# Side-chain swaps in a minibinder against a manganese transport regulator

Target, the manganese transport regulator from Eubacteriales: MEHLTIAMEHYLETVYDLCGDGGCRLSDVAARLEVSKASANNAMNVLASRGLVESEKYREIRLTEQGLRLAELLSHKHTILQRLLTQVMGVDPEQAYEDACAIEHVISADSVAHIQDFLRRYPPRSDQA

Starting minibinder, 63 residues: NENEEEAEEIERQIRVLIRIPRYIARLIEENPDDEEKRRDLISLLIIFVRNLRRLIRKLEALQ

The two are predicted to dock like this:
């Protein structure tokens, strides 16, 4: 599977966060990422060329079935990596979010599964203030 | 250019990944009496070292 850049993965995850399995407007994506509409449009064209998003009525953007599956995989990898960084390694939550985003597409699904097994064996503390 | 942008991306990923083996090594040292946890941490360390080495090779191929 051909890798997306970190920037394109951020755009895909932003669409996932805004839309889920529905639609969202290009302007909403641009506003969330604090980029120009032109930049957001270019990114959506790239994602569309990869079959990950599609345009609908009123310039609505929607994840394709393939786009949703990739976004969910990235979200899963992100969650597991972020848990490792915060709960095991003590990384500040904001830094852990950024770190997980940077590496989620380079860590294989098999590696993430091993990390998840580790976290299950050594669970996070459930007692929080 | 495309190679410069790709190299910058990989360098960012390396900066994140390089810290993780160091954290795991410290955790191994902090658990000298827990052989089972130490073994699991070593397995985790190997995973991250392997991924880091792969990224370093990718960066070298661009330069």
């Amino acid at each position: 599977m051909e890798h997306l850049t970190i920037a394109m993965e951020h755009y895909l995850e932003t669409v996932y966060d805004l839309c889920g399995d529905g639609g969202c407007r290009l302007s909403d994506v641009a506003a969330r990422l604090e980029v120009s509409k032109a930049s957001a449009n270019n990114a959506m064209n790239v994602l569309a060329s990869r079959g990950l998003v599609e345009s609908e009525k009123y310039r609505e953007i929607r994840l394709t079935e393939q786009g949703l599956r990739l976004a969910e995989l990235l979200s899963h990898k992100h969650t597991i990596l972020q848990r490792l960084l915060t709960q095991v390694m003590g990384v500040d939550p904001e830094q852990a979010y950024e770190d997980a985003c940077a590496i989620e597409h380079v860590i294989s699904a098999d590696s993430v599964a091993h990390i998840q097994d580790f976290l299950r064996r050594y669970p996070p503390r459930s007692d929080q203030a | 250019n495309e190679n410069e942008e790709e190299a910058e991306e990989i360098e960012r990923q390396i900066r994140v990944l390089i810290r993780i083996p160091r954290y795991i090594a410290r955790l191994i040292e902090e658990n000298p009496d827990d052989e089972e946890k130490r073994r699991d941490l070593i397995s985790l360390l190997i995973i991250f070292v392997r991924n880091l080495r792969r990224l370093i090779r990718k960066l070298e191929a661009l330069q």

The site is largely helical. Binder helix 1 meets target I6, L85, M89, D99 and I103, while helix 2 covers target L84 and a stretch from V106 to Y122. All structures and outcomes described here are computed predictions, and none has been measured. Swaps always refer to the binder, and each variant is made from, and compared with, the best design so far.

## The nonpolar core and its charged borders

E9N/V16M/L17T/L41E replaces residues that touch target I6, D99 and I103 from helix 1, and target F118 from helix 2. The modelled interaction gets much weaker, and no reliable pose emerges. Polar replacements for two contacting leucines probably suit this nonpolar surface poorly.

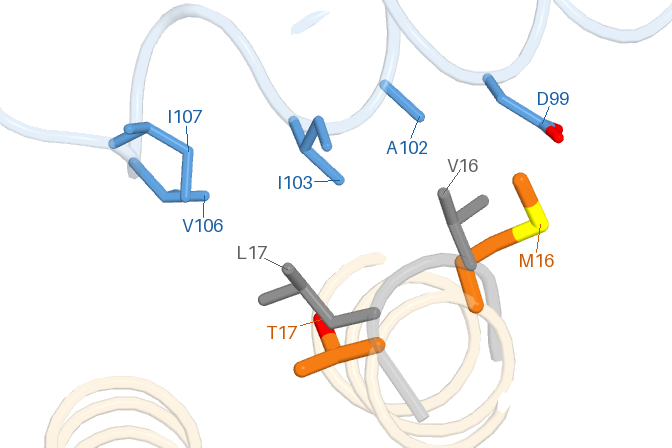
V16M/L17T overlaid on the earlier pose near target D99, A102 and I103, with old side chains gray, new ones orange and target residues blue. The close-ups each come from a single predicted structure, whose polar contacts are dashed; a bond that most other predictions lack is treated as absent in the text.

In E9V/L27V/D40L/N51W, the original E9, L27 and N51 reach target I6, V88 (faintly) and I107, while D40 forms a salt bridge with target R121 and a hydrogen bond with target Y122. The modelled interface deteriorates sharply, leaving the binder's placement uncertain. Leucine can make neither polar bond, and tryptophan may be too bulky.

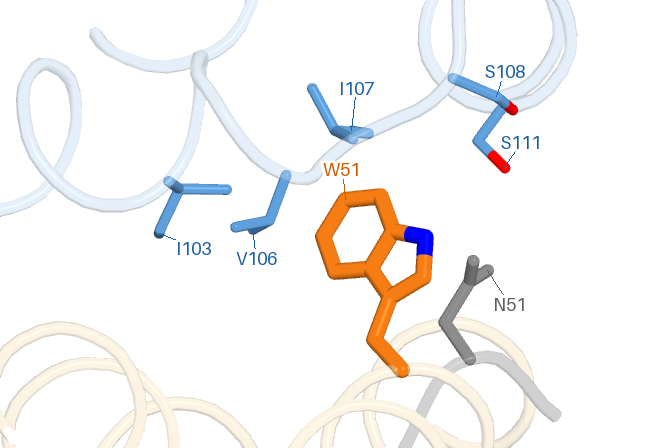
N51W beside target V106, I107 and S111.

R19L/L27I/D40E changes L27 and D40 differently and replaces the arginine paired with target D99. The modelled interaction is far weaker. I27 rests against target V88, but L19 finds no stable partner, and E40 keeps target F118 and R121 while losing Y122. The missing salt bridge or the longer acid could be responsible.

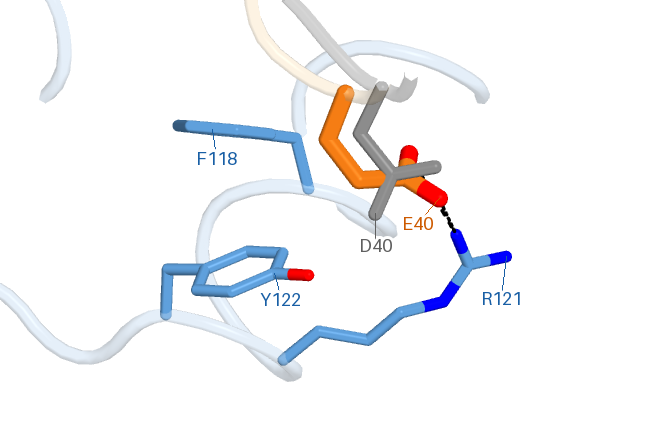
D40E with target F118, R121 and Y122.

Y23F/E36M/D40G/R50H replaces both acids paired with target R121, a tyrosine lying on target M89, and an arginine without lasting contacts. The modelled interface deteriorates greatly. F23 retains its partner and M36 makes a backbone hydrogen bond with target Y122, but G40 only grazes target F118. Losing both salt bridges plausibly matters, and glycine may loosen the helix.

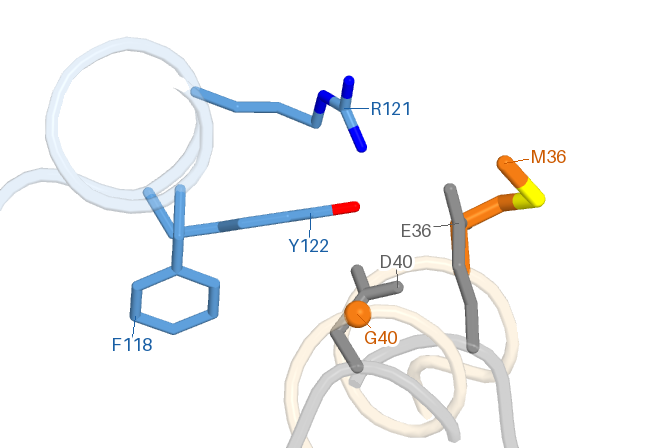
D40G/E36M near target F118, R121 and Y122.

R12A/I20S/Y23L/L41A alters the unengaged R12 and three residues covering target L85, M89 and F118. A much weaker modelled interaction follows, with no dependable pose. The smaller side chains probably bury too little of these nonpolar residues.

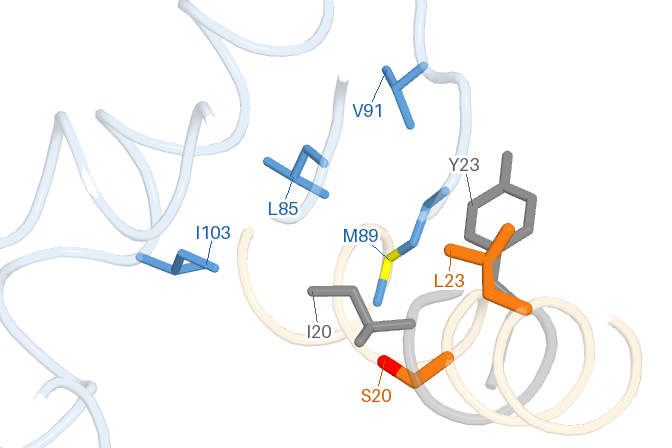
I20S/Y23L overlaid on the earlier pose near target L85 and M89.

L27F/E36K/D40N changes the light contact with target V88 and both partners of target R121. The modelled interface deteriorates severely, and the binder cannot be placed with confidence. Neither lysine nor asparagine offsets the arginine's charge, and lysine may repel it.

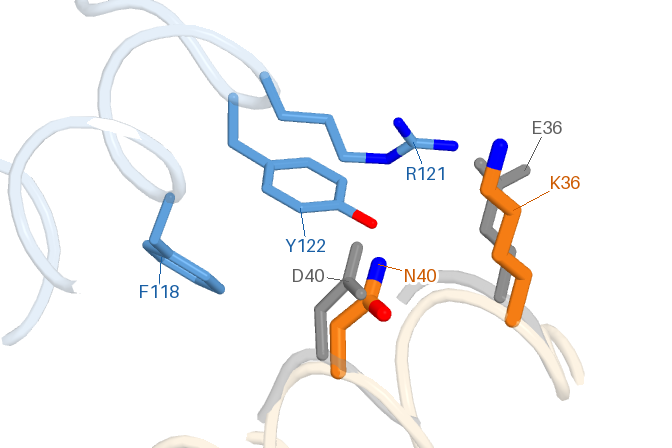
D40N/E36K overlaid on the earlier pose near target R121 and Y122.

E9Y/V16Y/L44V enlarges residues facing target I6, D99 and I103, and shortens one facing target I115 and F118. The modelled interaction gets far weaker. Y9 makes only glancing contacts, Y16 exchanges target I103 for A102, and V44 no longer reaches target I115. Poorer nonpolar packing by both helices is a likely cause.

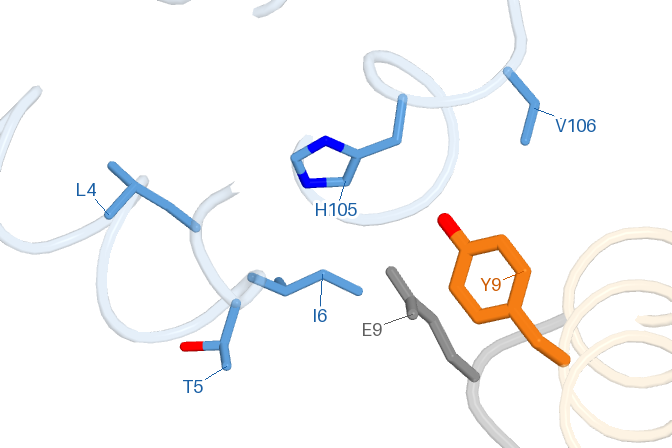
E9Y near target I6, H105 and V106.

E36R/L41V/F48E reverses a charge beside target R121 and changes residues lying on target F118, L84 and I115. The modelled interface deteriorates heavily, without a settled pose. Burying glutamate in place of phenylalanine is probably costly, although that swap is not isolated.

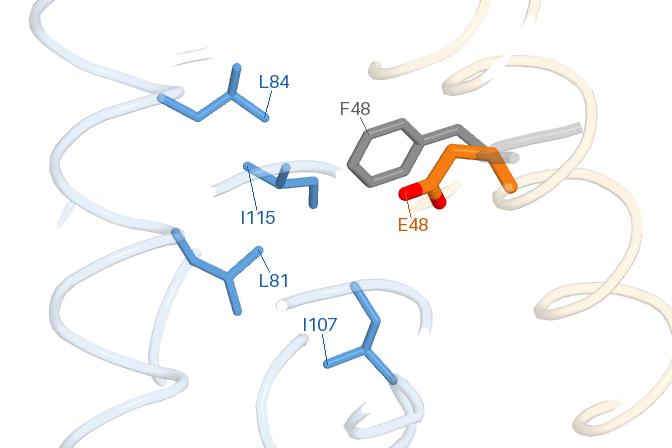
F48E among target L81, L84, I107 and I115.

R19E/E36K/L41E reverses the charges facing target D99 and R121 and puts an acid at target F118. The modelled interaction is again much weaker, and its geometry is unresolved. Like charges at both borders may repel the target.

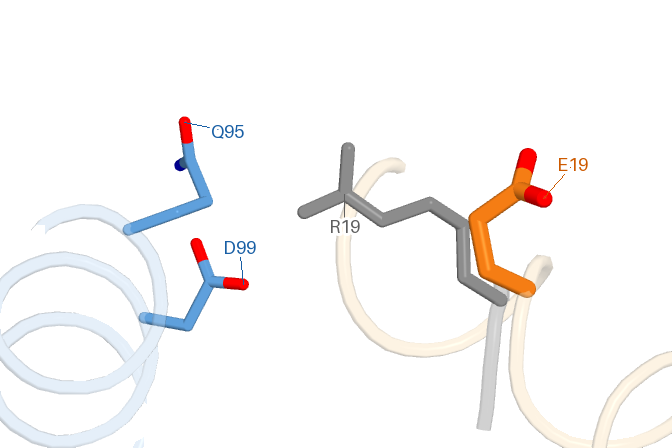
R19E overlaid on the earlier pose near target Q95 and D99.

L17K/D40R/N51S replaces partners of target I103, R121 and I107, respectively. A large deterioration of the modelled interface leaves no trustworthy pose. Lysine against a nonpolar residue and arginine against arginine are both plausible penalties.

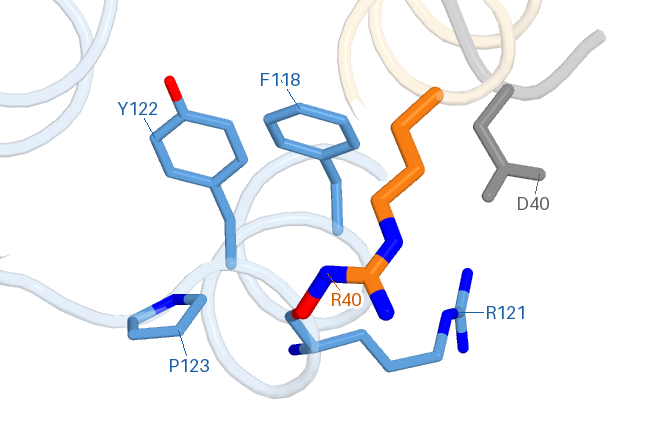
D40R with target F118, R121 and Y122.

## The helix 1 face and neighbouring helix 2 contacts

E9A/I20F/Y23D changes residues resting on target I6, L85 and M89. The modelled interaction is essentially unchanged, and the starting design is retained. A9 just brushes target I6, F20 adds target I103 to the existing contacts, and D23 still meets target M89. These positions may be tolerant, or gains and losses may cancel.

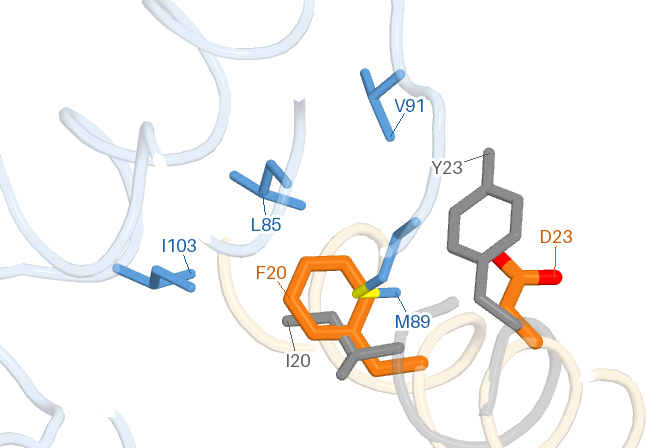
I20F/Y23D near target L85, M89 and I103.

Q13L/I24T/L27T replaces residues touching target I6, M89 and, faintly, V88. The modelled interface improves, and this variant becomes the best design so far. L13 spans target I6 and A102, T24 keeps target M89, and T27 settles against target V88. Nearby, binder V16 gains target A102, and binder Y23 gains target L85 and a hydrogen bond to target D99, although binder I20 loses target M89. Leucine may extend the nonpolar face, but the three swaps cannot be separated.

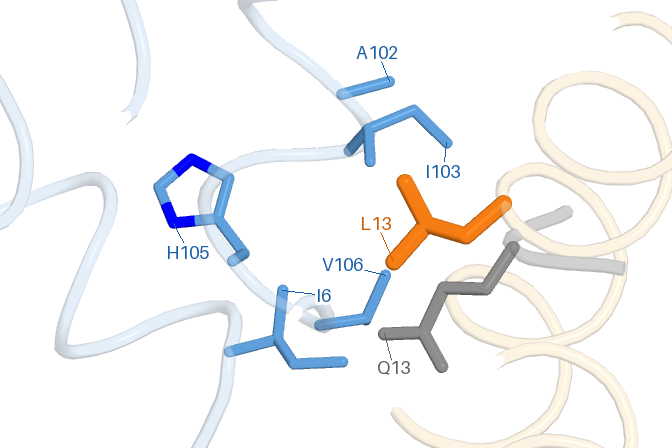
Q13L beside target I6, A102 and V106.

On this new background, I10S/L17F/E36S/F48Y alters light contacts with target I6 and Y122 and firmer ones with target I103, L84 and I115. The modelled interaction gets weaker. S10 disengages, F17 only skims target V106 and Y48 only skims target M89, while binder L44 loses target L84 and I115. The larger side chains may unseat the core, outweighing gains such as a backbone hydrogen bond between S36 and target Y122.

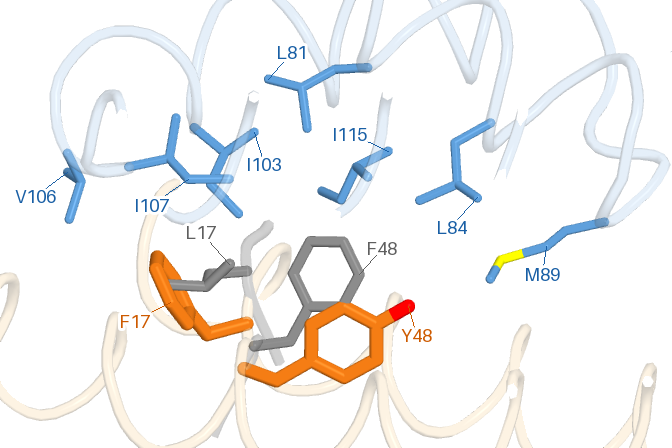
F48Y/L17F near target L84, M89, I103 and I115.

E6K/E9D/Y23F changes two acids near target I6 and the tyrosine now hydrogen-bonded to target D99. The modelled interface deteriorates steeply, and no clear pose remains. Phenylalanine cannot make that bond, but the earlier variant with Y23D holds level without tyrosine, so the other swaps may contribute.

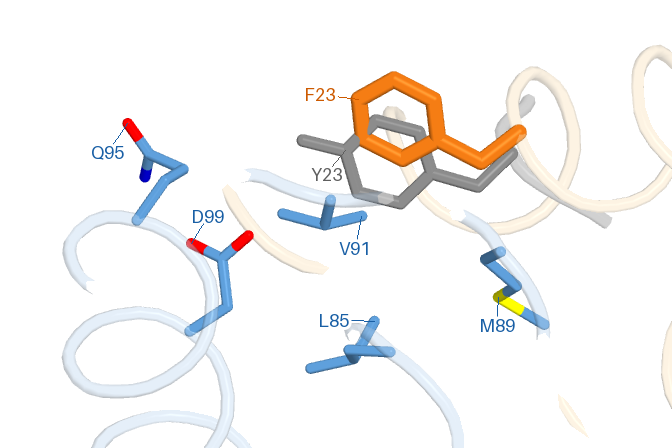
Y23F near target M89, V91 and D99.

## The surfaces around target V106 and M89

A7I/I10T/P21I/N51V replaces three residues with little or no target contact, plus N51, which now touches target I107 and hydrogen-bonds to target S111 and the S108 backbone. The modelled interaction gets stronger, and all four swaps are carried forward. V51 lies against target V106, while I7, T10 and I21 have no stable partners. Binder T27 and L55 lose target V88 and V106, respectively. The contacts do not explain the gain, though removing a proline may steady helix 1.

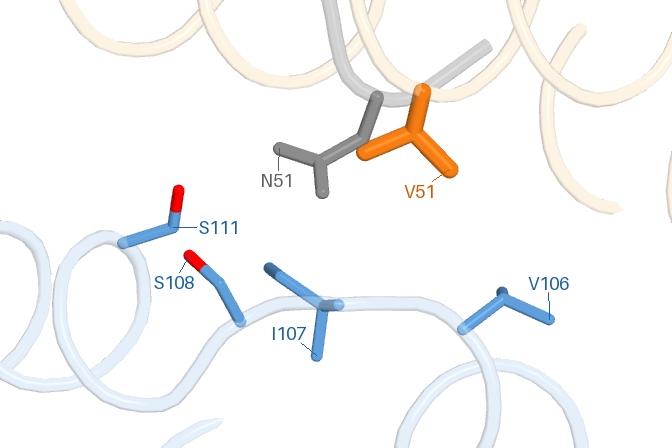
N51V with target V106, I107, S108 and S111.

In E9L/I20F/F48L/K58R, the outgoing I20 touches target L85 and I103, F48 touches target L84 and I115, and E9 and K58 make little or no contact. The modelled interface deteriorates greatly. L9 meets target I6 and F20 spreads to target L81, L84 and M89, but L48 loses its hold. Because I20F is tolerated in an earlier combination, losing the ring at position 48 seems the likelier cause.

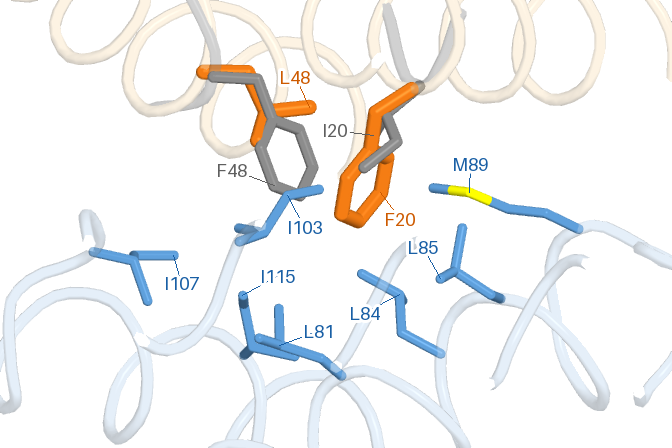
I20F/F48L among target L84, L85, I103 and I115.

L13Y/V16K/Y23F/L41E changes residues covering target D99, A102 and I103, along with partners of target M89, V91 and F118. The modelled interaction becomes far weaker, with no credible placement. Charges at positions 16 and 41 may be hard to bury, consistent with the other variants containing L41E.

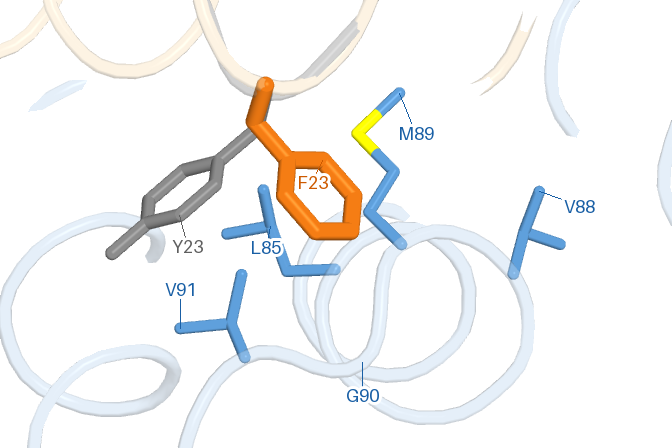
Y23F overlaid on the earlier pose near target M89 and V91.

V16T/L17V/Y23I/R54N alters two partners of target I103, the tyrosine on target M89 and V91, and the arginine hydrogen-bonded to the target V106 backbone. The modelled interface stays about level, so the swaps are not kept. T16 retains target D99 and I103, and I23 keeps both partners, whereas V17 and N54 disengage. Binder V51 shifts to target I107 and binder L55 regains target V106, perhaps offsetting these losses and that of target I115 by binder F48.

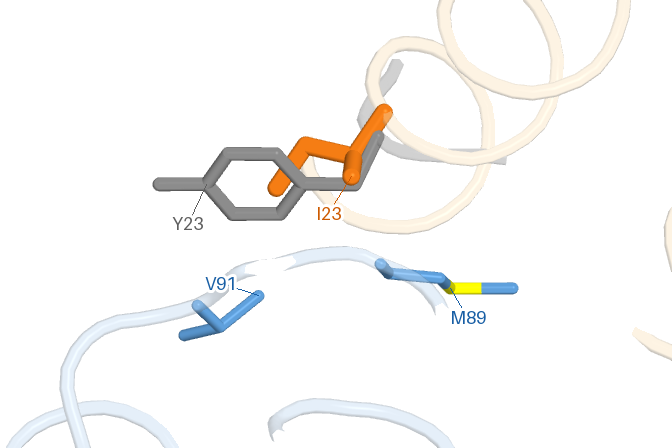
Y23I beside target M89 and V91.

## The complete interface

The best design overall carries A7I/I10T/Q13L/P21I/I24T/L27T/N51V, with a confidently predicted interface and a stronger modelled interaction than the starting design.

Its sequence is: NENEEEIEETERLIRVLIRIIRYTARTIEENPDDEEKRRDLISLLIIFVRVLRRLIRKLEALQ

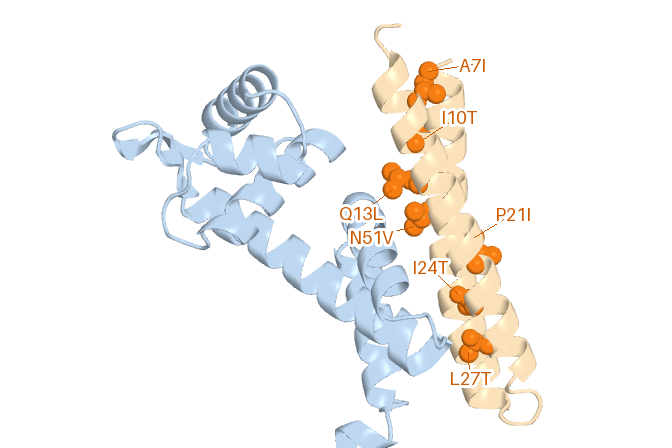
The final complex, with the target pale blue, the binder pale orange and side chains that differ from the start as orange spheres.

The predictions favor a closely fitted nonpolar face bordered by complementary charges. On binder helix 1, L13, V16, L17 and I20 cover target A102, I103 and L85, while Y23 and T24 meet target M89. On helix 2, L41, L44, I47, F48 and V51 cover target F118, I115, H114, L84 and V106. At the borders, the models favor arginine at binder position 19 opposite target D99, and aspartate at 40 opposite target R121 and Y122.

Every variant combines several swaps, so rules for single positions remain inferences. Binder positions 16, 17, 20 and 23 accept some alternatives, whereas every variant altering R19, D40, L41, L44 or F48 has a weaker modelled interaction. The predictions therefore favor keeping those five residues, and avoiding charges in the nonpolar core, smaller side chains at 41, 44 and 48, and like charges facing target D99 or R121.